Binder design against a bacterial DUF4168 domain-containing protein

One phenylalanine of the target, a bacterial DUF4168 domain-containing protein, has three phenylalanines of the starting binder gathered around it. It lies toward one end of a long, helical site. The binder is a 69-residue miniprotein with four helices. Every structure here is a computer model, and every outcome is a prediction drawn from such models, with nothing measured.

Target: MKRKIAGVFVGALLFLPIASAQSYAESLNSTTTTQMISLPKSDGLASPLELQQFAQAIKQLRKVEMETQKKMAEALKEEGLTPPRFQEIGQRQDNPDSPLTADISAKEQQQFDKALAKINQIQQDASPKQNRAVTFQGLTLERFNQIGRAIEQNPTLKRQLRDNL

Starting binder: MTKEELEKFLKENKEKLDKIKEKLPPMIRALYILAALAETEEEIEEVAKRAGSLLSRYFGGKYFEFFFS

Predicted starting complex, target first:
């Protein structure tokens, strides 16, 4: 009997992040007509205040990510899986040809499912913290992204941001 | 994740990322900025390491290998 059931489970997990991105993109498509009527702010301009707000947001986002990764590692340890074994199991469930150092027991499958559920909850709990890291500085999420794009395209803004980090 | 693997990811997912470019999740926007600012080998390595973890969580699949990189 082929292990198509494990592939279906990992496939559903993959679709959650991709479906969220596609749903987000589809929402943008639905609002494109409305947004075309409402002219966006210029991406090419970032005031010294806005650049400082952006720099502080980046610093706080890095801090939130470090705390999030620590919580995820702790959740993995609580369930009794090492990081390499967790990664191996996850990769095999997505790709049946991915090698295993050992067969996956029913106990390990349960440990993996519980660890992944805890990790997904930790990531969901981190999302509002990430949003607040931006908005507490005085930037909307939209303005944060606009400033980010302007910085990517402008060597002077890159240098100014680097100086404020 | 290595620099080469990060470049491959960005190329392979360019169309999906372009569709959400204006409203990227804050952590993904931060990753793009830190990648654009990286100048030293140590900075590039740190960005690539963080990219592996973040991309694994957002995209899964073949990126599980980097989940705890």
């Amino acid at each position: 009997m082929k292990r198509k059931i494990a592939g279906v489970f990992v496939g559903a997990l993959l679709f959650l992040p991709i479906a969220s991105a596609q749903s987000y993109a589809e929402s943008l498509n639905s609002t494109t007509t409305t947004q075309m009527i409402s002219l966006p702010k210029s991406d090419g301009l970032a005031s010294p205040l806005e650049l400082q707000q952006f720099a502080q947001a980046i610093k706080q986002l890095r801090k939130v990510e470090m705390e999030t990764q620590k919580k995820m590692a702790e959740a993995l340890k609580e369930e009794g899986l090492t990081p390499p074994r967790f990664q191996e199991i996850g990769q095999r469930q997505d790709n049946p040809d991915s090698p295993l150092t050992a067969d996956i027991s029913a106990k390990e499958q349960q440990q993996f499912d519980k660890a992944l559920a805890k990790i997904n909850q930790i990531q969901q709990d981190a999302s509002p913290k990430q949003n607040r890291a931006v908005t507490f500085q005085g930037l909307t999420l939209e303005r944060f992204n606009q400033i980010g794009r302007a910085i990517e395209q402008n060597p002077t803004l890159k240098r100014q941001l680097r100086d404020n980090l | 994740m290595t620099k080469e693997e990060l470049e491959k990811f960005l190329k392979e997912n360019k169309e999906k990322l372009d569709k959400i470019k204006e409203k990227l999740p804050p952590m993904i926007r931060a990753l793009y900025i830190l990648a654009a600012l990286a100048e030293t080998e140590e900075e590039i390595e740190e960005v690539a390491k963080r990219a592996g973890s973040l991309l694994s969580r957002y995209f899964g699949g073949k990126y599980f290998e980097f989940f705890f990189s």

That residue is target Phe86, and its partners are binder Phe64, Phe67 and Phe68. Elsewhere, binder helix 2 lies across the target's nonpolar Phe54, Ile58 and Leu61, with charged residues nearby. Mutations are always in the binder, and each variant is compared with its parent, the best design so far.

1. Lysine 21 to glutamate, serine 56 to glycine and glutamate 65 to proline are tried together. Lys21 rests against target Arg149, Ser56 has no stable contact, and binder Glu65 makes a backbone hydrogen bond to target Gln87. The variant scores about level with the parent, which stays. Glu21 forms a salt bridge with Arg149, while Pro65 touches Gln87 without the hydrogen bond. Gain and loss may cancel.

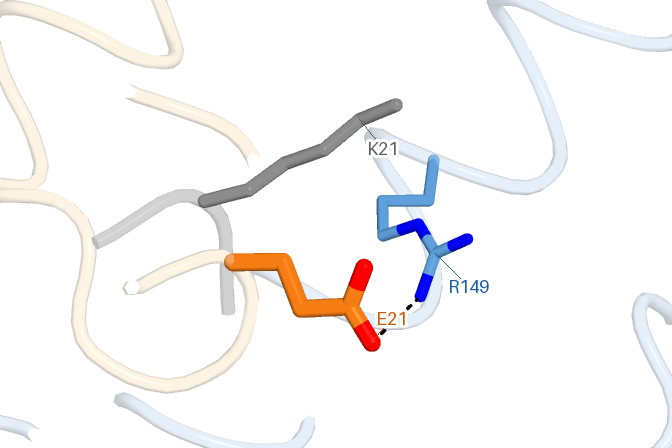
Lysine 21 to glutamate beside target Arg149, with the old side chain in gray, the new one in orange and target residues in blue. Here and below, any dashes link polar atoms that lie close in one sampled model; the description keeps to bonds found in a majority of the models.

2. Tyrosine 58 to histidine accompanies glutamate 65 to proline. Tyr58 grazes target Ile18, Gln123 and Gln130, and binder Glu65 bonds to target Gln87. The predicted effect is negative, and the parent is kept. The binder shifts, leaving His58 without a partner and Pro65 against target Phe86. Losing contacts at both positions may be the cost.

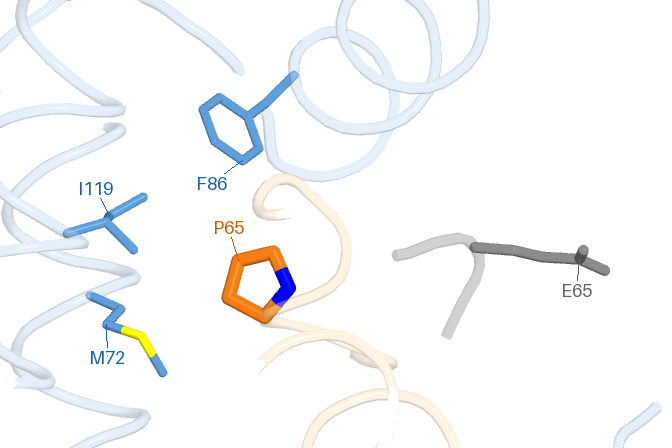
Glutamate 65 to proline near target Met72, Phe86 and Ile119, with the old binder laid onto the new pose.

3. Lysine 21 to glutamate is paired with tyrosine 58 to histidine, replacing the neighbor of target Arg149 and a lightly engaged ring. The calculation has no real preference, so the parent remains. Glu21 again bridges to Arg149, and His58 has no lasting contact. Replacing like charges with opposite ones is sensible chemistry, but it brings no net gain in this combination.

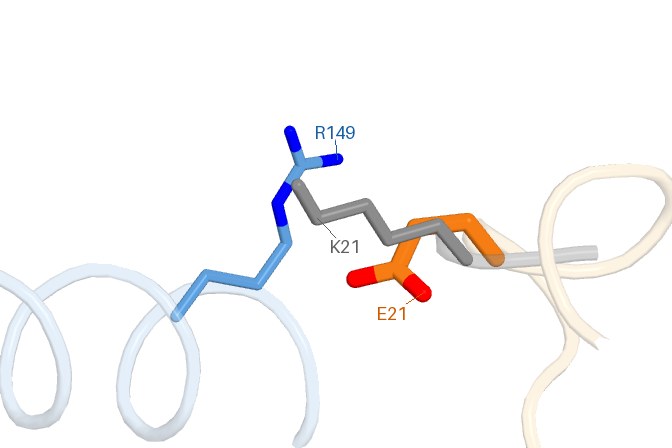
Lysine 21 to glutamate, drawn with target Arg149.

4. The mutations are lysine 21 to glutamine, glutamate 22 to threonine and tyrosine 58 to lysine. Lys21 meets target Arg149, Glu22 makes a backbone hydrogen bond to target Asn145, and Tyr58 has only glancing contacts. This variant is inferior by the score and is dropped. Gln21 stays by Arg149, Thr22 moves to target Glu142 and Gln146, and Lys58 finds no partner. These contacts do not single out a cause.

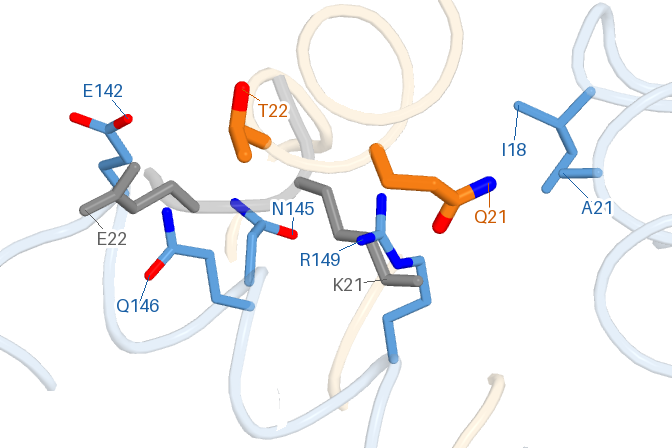
Glutamate 22 to threonine and lysine 21 to glutamine near target Glu142, Asn145, Gln146 and Arg149, with the old binder superimposed on the new pose.

5. Arginine 50 to methionine joins glutamate 65 to proline. Arg50 hydrogen-bonds to target Gln69, as the backbone of binder Glu65 does to target Gln87. Predicted binding is essentially unchanged, and the parent stands. Met50 lies against target Glu65, and Pro65 only brushes Gln87. Both hydrogen bonds seem replaceable, perhaps because water competes well for such surface groups.

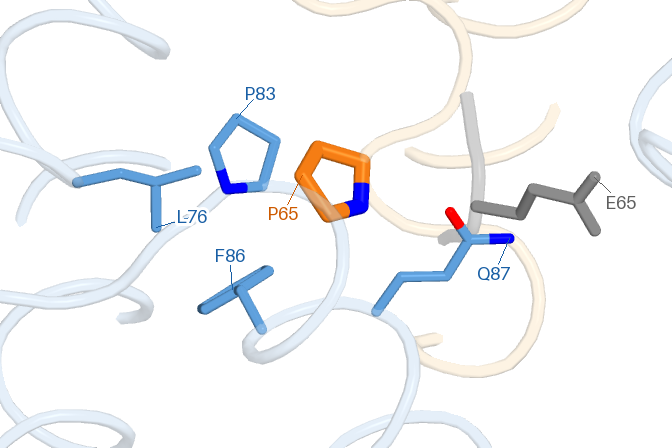
Glutamate 65 to proline among target Leu76, Pro83, Phe86 and Gln87, with the old binder overlaid on the new pose.

6. Leucine 24 to glycine, arginine 50 to methionine and serine 53 to phenylalanine come together. Loop residue Leu24 skims target Asn145, Arg50 bonds to target Gln69, and Ser53 skims target Glu65 and Gln69. The combination is predicted to boost binding and becomes the parent. Gly24 has no contact, Met50 lies along target Arg62 and Glu65, and Phe53 covers target Gln69 and Met72. Binder Pro26 and Ile33 also gain target Phe144 and Ile58, respectively. Better nonpolar packing may explain the gain, though no single mutation can take the credit.

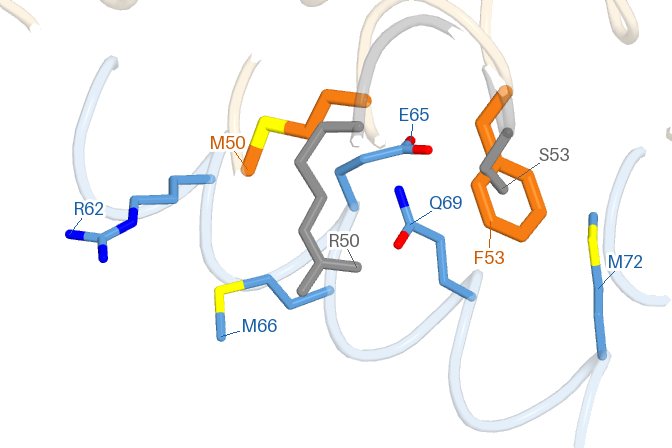
Serine 53 to phenylalanine and arginine 50 to methionine, facing target Arg62, Glu65, Met66, Gln69 and Met72.

7. This variant carries leucine 10 to lysine, glutamate 41 to proline and tyrosine 63 to phenylalanine. Leu10 and Glu41 lack stable contacts, whereas Tyr63 now spans a target patch including Phe86, Gly90 and Phe112 and hydrogen-bonds to target Asp94. It scores below the parent and is discarded. Lys10 reaches target Phe15, but neither Pro41 nor Phe63 engages the target. The missing hydroxyl may have held the ring on its patch.

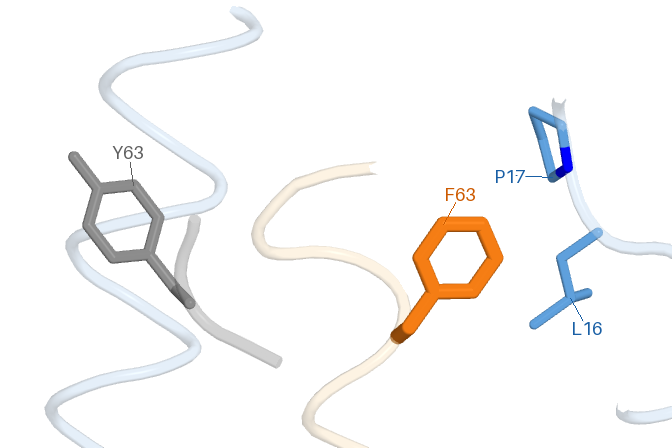
Tyrosine 63 to phenylalanine near target Leu16 and Pro17, with the old binder laid onto the new pose.

8. The mutations are lysine 14 to arginine, glutamate 22 to asparagine, glutamate 39 to valine and glutamate 41 to aspartate. Lys14 touches target Phe15, Glu22 bonds to target Asn145 and Arg149, Glu39 pairs with target Arg162, and Glu41 is free. The predicted effect is neutral, leaving the parent in place. Of the new residues, only Val39 keeps a contact, with Arg162. Two salt bridges vanish at no evident cost, suggesting that these peripheral pairs contribute little.

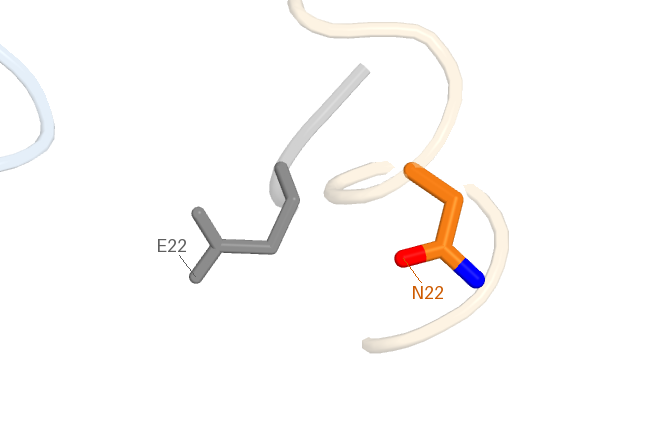
Glutamate 22 to asparagine, with the old binder overlaid on the new pose and no target residue close enough to draw.

9. Methionine 27 to isoleucine is combined with glutamate 39 to alanine. Met27, in helix 2, contacts target Leu61 and Glu65 and makes a backbone hydrogen bond to target Gln130; Glu39 bridges to target Arg162. The calculation favors this variant, which becomes the parent. Ile27 keeps those contacts and also nestles against Gln130, while Ala39 touches nothing. Farther away, binder Gly61 gains a backbone hydrogen bond to target Asp94, and Tyr63 gives up part of its patch. The stiffer, branched isoleucine may seat the helix better, although its effect is not isolated.

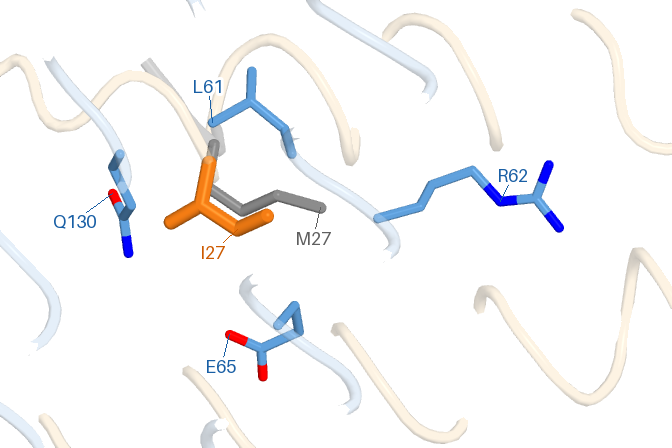
Methionine 27 to isoleucine among target Leu61, Arg62, Glu65 and Gln130.

10. Next come isoleucine 33 to glutamate, leucine 37 to phenylalanine and tyrosine 58 to leucine. Ile33 sits among target Phe54, Ile58 and Ile151, Leu37 meets target Leu161 and Arg162, and Tyr58 grazes target Gln123. The variant scores far below the parent and is rejected. Glu33 lies against target Phe54, Ile58 and Leu161, Phe37 extends to target Leu165, and Leu58 loses contact. The likeliest problem is the carboxylate, which must shed water among nonpolar residues that cannot compensate it.

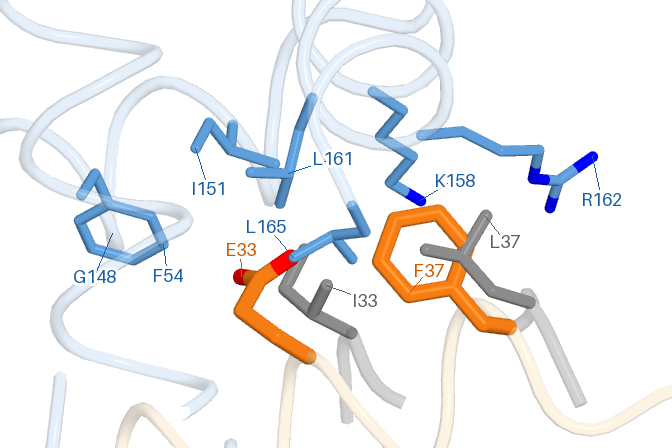
Isoleucine 33 to glutamate and leucine 37 to phenylalanine, with target Phe54, Ile151, Leu161, Arg162 and Leu165.

11. Lysine 21 to glutamine, glutamate 46 to glutamine, serine 56 to proline and tyrosine 58 to phenylalanine are made at once. Lys21 and Tyr58 brush target Glu152 and Gln123, respectively; Glu46 pairs with target Arg62, and Ser56 is free. The predicted effect is strongly negative, so the parent stays. Gln21 skims target Asn145 and Arg149, and the other three make no stable contact. Besides the lost salt bridge, a proline inside helix 3 plausibly distorts the backbone.

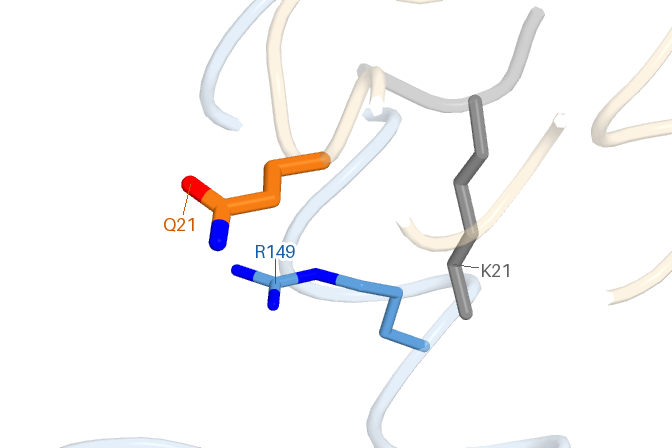
Lysine 21 to glutamine beside target Arg149, with the old binder superimposed on the new pose.

12. The variant has proline 26 to asparagine, isoleucine 27 to serine and glutamate 65 to phenylalanine. Pro26 fits against target Leu61, Gln130 and Val134, Ile27 against target Leu61, Glu65 and Gln130, and binder Glu65 grazes target Gln87 and Gln91. It is heavily disfavored by the calculation and set aside. Asn26 hydrogen-bonds to target Asn131, Ser27 bonds to target Glu65 and Gln130, and Phe65 hardly engages. The new bonds apparently cannot repay the loss of nonpolar cover around target Leu61 and Val134.

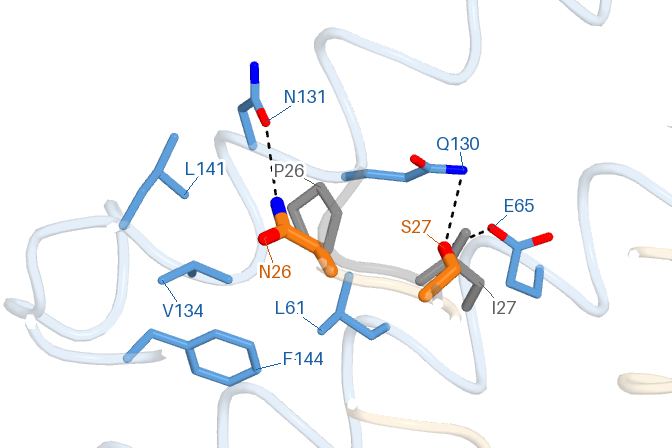
Proline 26 to asparagine and isoleucine 27 to serine, with target Leu61, Glu65, Gln130, Asn131 and Val134.

13. Alanine 30 to leucine, alanine 36 to threonine and phenylalanine 68 to tyrosine are combined. Ala30 touches target Leu61, Ala36 skims target Lys158, and Phe68 fills a pocket of target Met72, Ala73, Leu76, Pro83, Phe86 and Ile119. The changes are predicted to diminish binding and are not kept. Leu30 adds target Ile58 and Arg62, Thr36 changes little, and Tyr68 moves out to target Pro83, Pro84 and Gln87. The greasy pocket probably has no place for a hydroxyl.

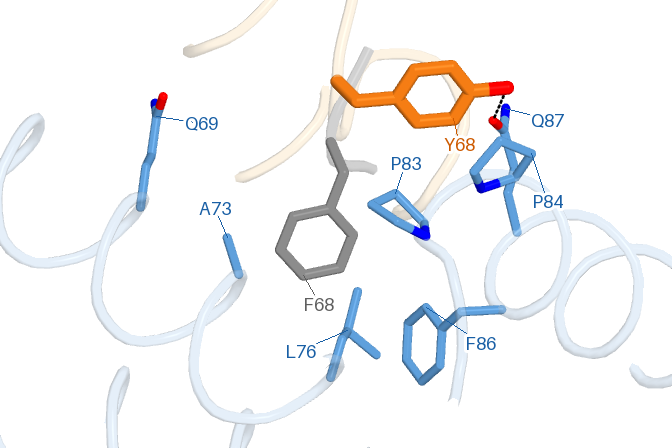
Phenylalanine 68 to tyrosine, with target Ala73, Leu76, Pro83, Pro84, Phe86 and Gln87.

14. Here the mutations are lysine 23 to glutamate, arginine 29 to glycine and glutamate 65 to aspartate. Lys23 is free and binder Glu65 nearly so, while Arg29 lies over target Phe144 and Gly148 and pairs with target Glu152. By the score the variant is inferior, and the parent continues. Glu23 brushes target Ile18; Gly29 and Asp65 contact nothing. Glycine removes both packing and a charge pair and may loosen helix 2, making it the main suspect.

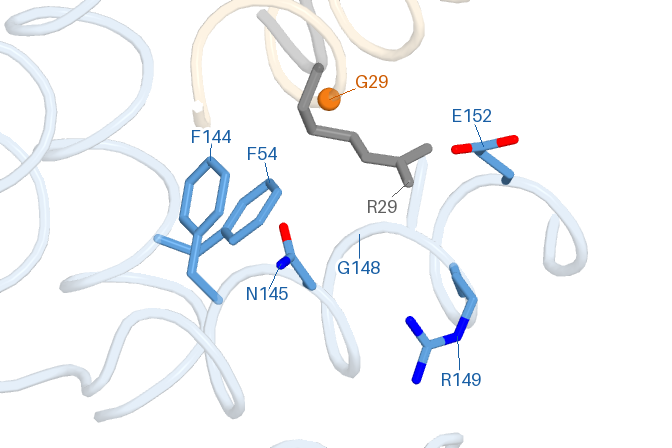
Arginine 29 to glycine, opposite target Phe144, Gly148, Arg149 and Glu152.

15. Leucine 37 to methionine, lysine 49 to glutamate, arginine 57 to lysine and phenylalanine 68 to tryptophan are tried. Leu37 meets target Leu161 and Arg162, and Lys49 grazes target Gln69. Arg57 bridges to target Glu65 and contacts target Met72 and Gln123, while Phe68 occupies its pocket. The calculation disfavors the set, which is dropped. Met37 broadens its contacts and Glu49 still grazes Gln69, but Lys57 loses the bridge and Trp68 retains only target Pro83. Tryptophan is probably too large, and lysine may lack arginine's reach.

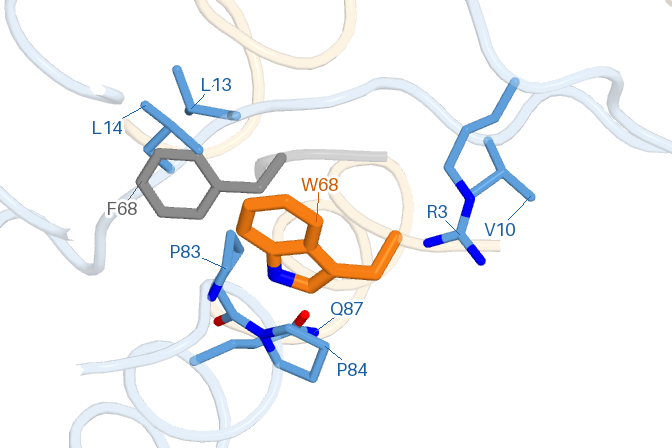
Phenylalanine 68 to tryptophan near target Pro83, Pro84 and Gln87, with the old binder laid onto the new pose.

16. Leucine 37 to isoleucine comes with phenylalanine 64 to methionine. Leu37 lies on target Leu161 and Arg162, and Phe64 on target Phe86, Gly90, Gln91 and Phe112. The pair scores below the parent, which is retained. Ile37 adds target Lys158 and Leu165, whereas Met64 has no lasting contact. A flat ring likely suits the surface over Gly90 better than a flexible chain does.

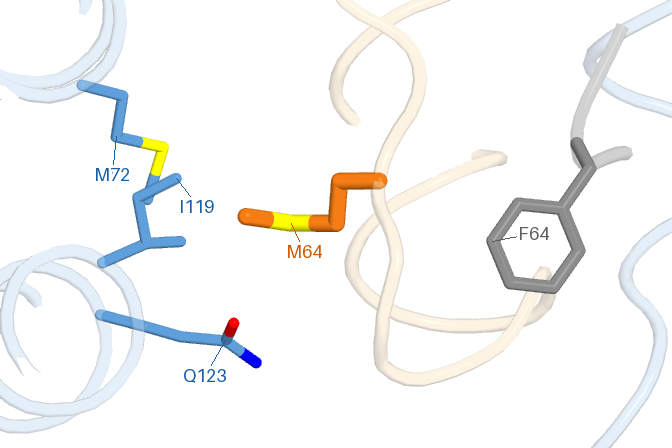
Phenylalanine 64 to methionine near target Met72, Ile119 and Gln123, with the old binder overlaid on the new pose.

17. The mutations are lysine 21 to glutamate, alanine 39 to glutamate, phenylalanine 53 to serine and tyrosine 58 to histidine. Lys21 skims target Glu152, Ala39 is free, Phe53 covers target Gln69 and Met72, and Tyr58 skims target Gln123. This variant is superior by the score and becomes the parent. The pose holds, with Glu21 bridging to target Arg149, Glu39 to target Arg162, and His58 settling against Gln123. Ser53 makes only light contact, so the ring there is evidently dispensable. The charge pairs may help jointly, though neither showed a clear benefit earlier.

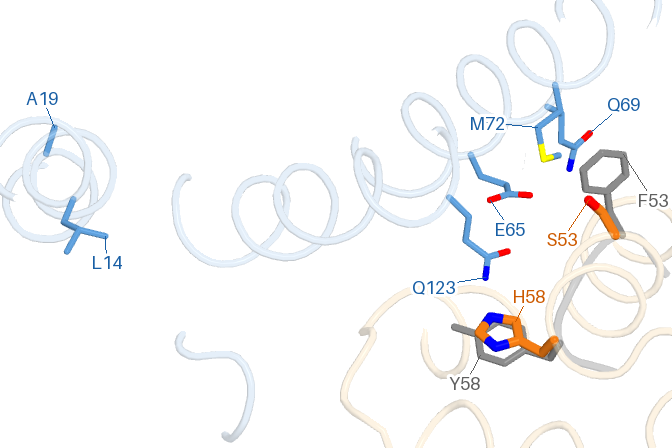
Phenylalanine 53 to serine and tyrosine 58 to histidine, with target Glu65, Gln69, Met72 and Gln123.

18. Isoleucine 33 to glycine, glutamate 46 to aspartate, arginine 57 to methionine and glycine 61 to tyrosine are introduced. Ile33 fills the target patch around Phe54, Glu46 and Arg57 bridge to target Arg62 and Glu65, respectively, and the Gly61 backbone bonds to target Asp94. Predicted binding is greatly diminished, and the parent stays. Asp46 keeps its bridge, Met57 retains only target Gln123, and Gly33 scarcely reaches target Ile58. Tyr61 spreads over target Gly90 and its neighbors as binder Phe64 loses Gly90. The emptied patch and the lost bridge probably outweigh the new ring's contacts.

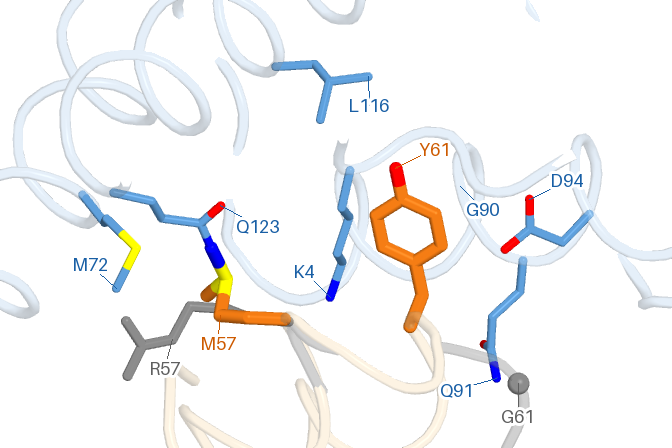
Glycine 61 to tyrosine and arginine 57 to methionine, with target Met72, Gly90, Gln91, Asp94 and Gln123 and the old binder superimposed on the new pose.

19. Proline 26 to asparagine and isoleucine 27 to serine return, with phenylalanine 64 to tyrosine and phenylalanine 68 to arginine. The first two old residues cover target Leu61 and Gln130, and both rings meet target Phe86. The result is far inferior by the score and is rejected. Asn26 has only faint contacts, Ser27 just bonds to Gln130, Tyr64 loses target Phe86 and Phe112, and Arg68 leaves the pocket for the target's N-terminus. Making both nonpolar anchors more polar plausibly explains the large drop.

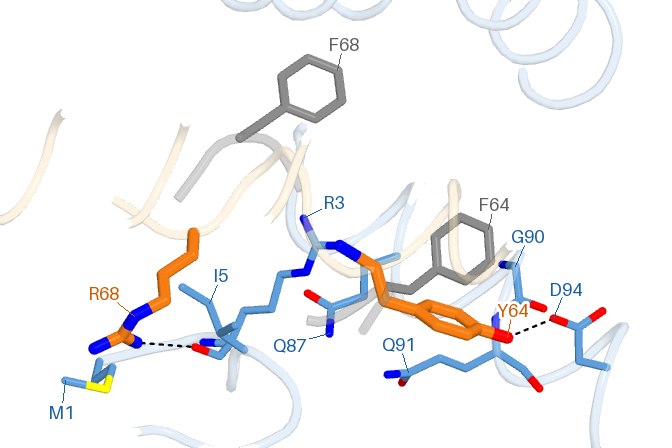
Phenylalanine 64 to tyrosine and phenylalanine 68 to arginine, with target Arg3, Ile5, Gln87, Gly90 and Gln91 and the old binder laid onto the new pose.

The best design overall is variant 17, which scores far above the start and has a confidently modeled interface. It carries Glu21, Gly24, Ile27, Met50 and His58, with positions 39 and 53 back at their starting residues.

Final binder: MTKEELEKFLKENKEKLDKIEEKGPPIIRALYILAALAETEEEIEEVAKMAGSLLSRHFGGKYFEFFFS

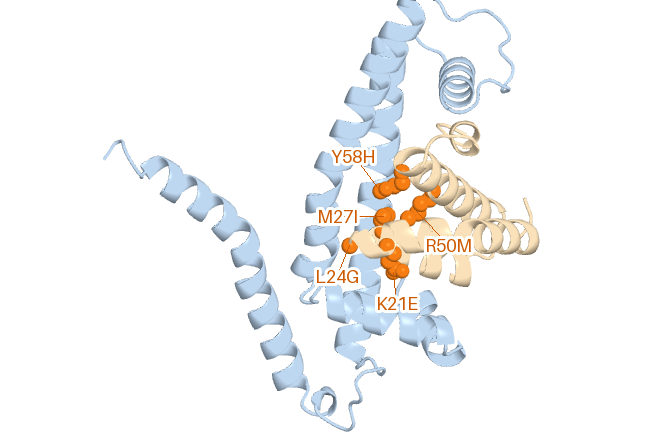
The whole final complex, with the target in pale blue, the binder in pale orange and side chains that differ from the start as orange spheres.

The predictions favor two nonpolar anchors, although every variant mixes mutations and the role of each position is inferred. In helix 2, binder Pro26 and Ile27 cover the region around target Leu61, Ile33 fills the patch of target Phe54, Ile58 and Ile151, and Leu37 lies on target Leu161. Around target Phe86, binder Phe64 provides a flat ring over target Gly90, Phe67 sits alongside, and Phe68 fits a pocket that seems to want phenylalanine's size and lack of polarity.

Among charged residues, the predictions favor keeping binder Arg29 opposite target Glu152, Arg57 opposite target Glu65, and an acid at 46 opposite target Arg62. Glutamates at binder positions 21 and 39 suit target Arg149 and Arg162 but appear secondary. The changes to avoid are polar side chains at binder positions 26, 27 and 33, glycine at 29 or 33, proline at 56, methionine at 64, and anything larger or more polar than phenylalanine at 68.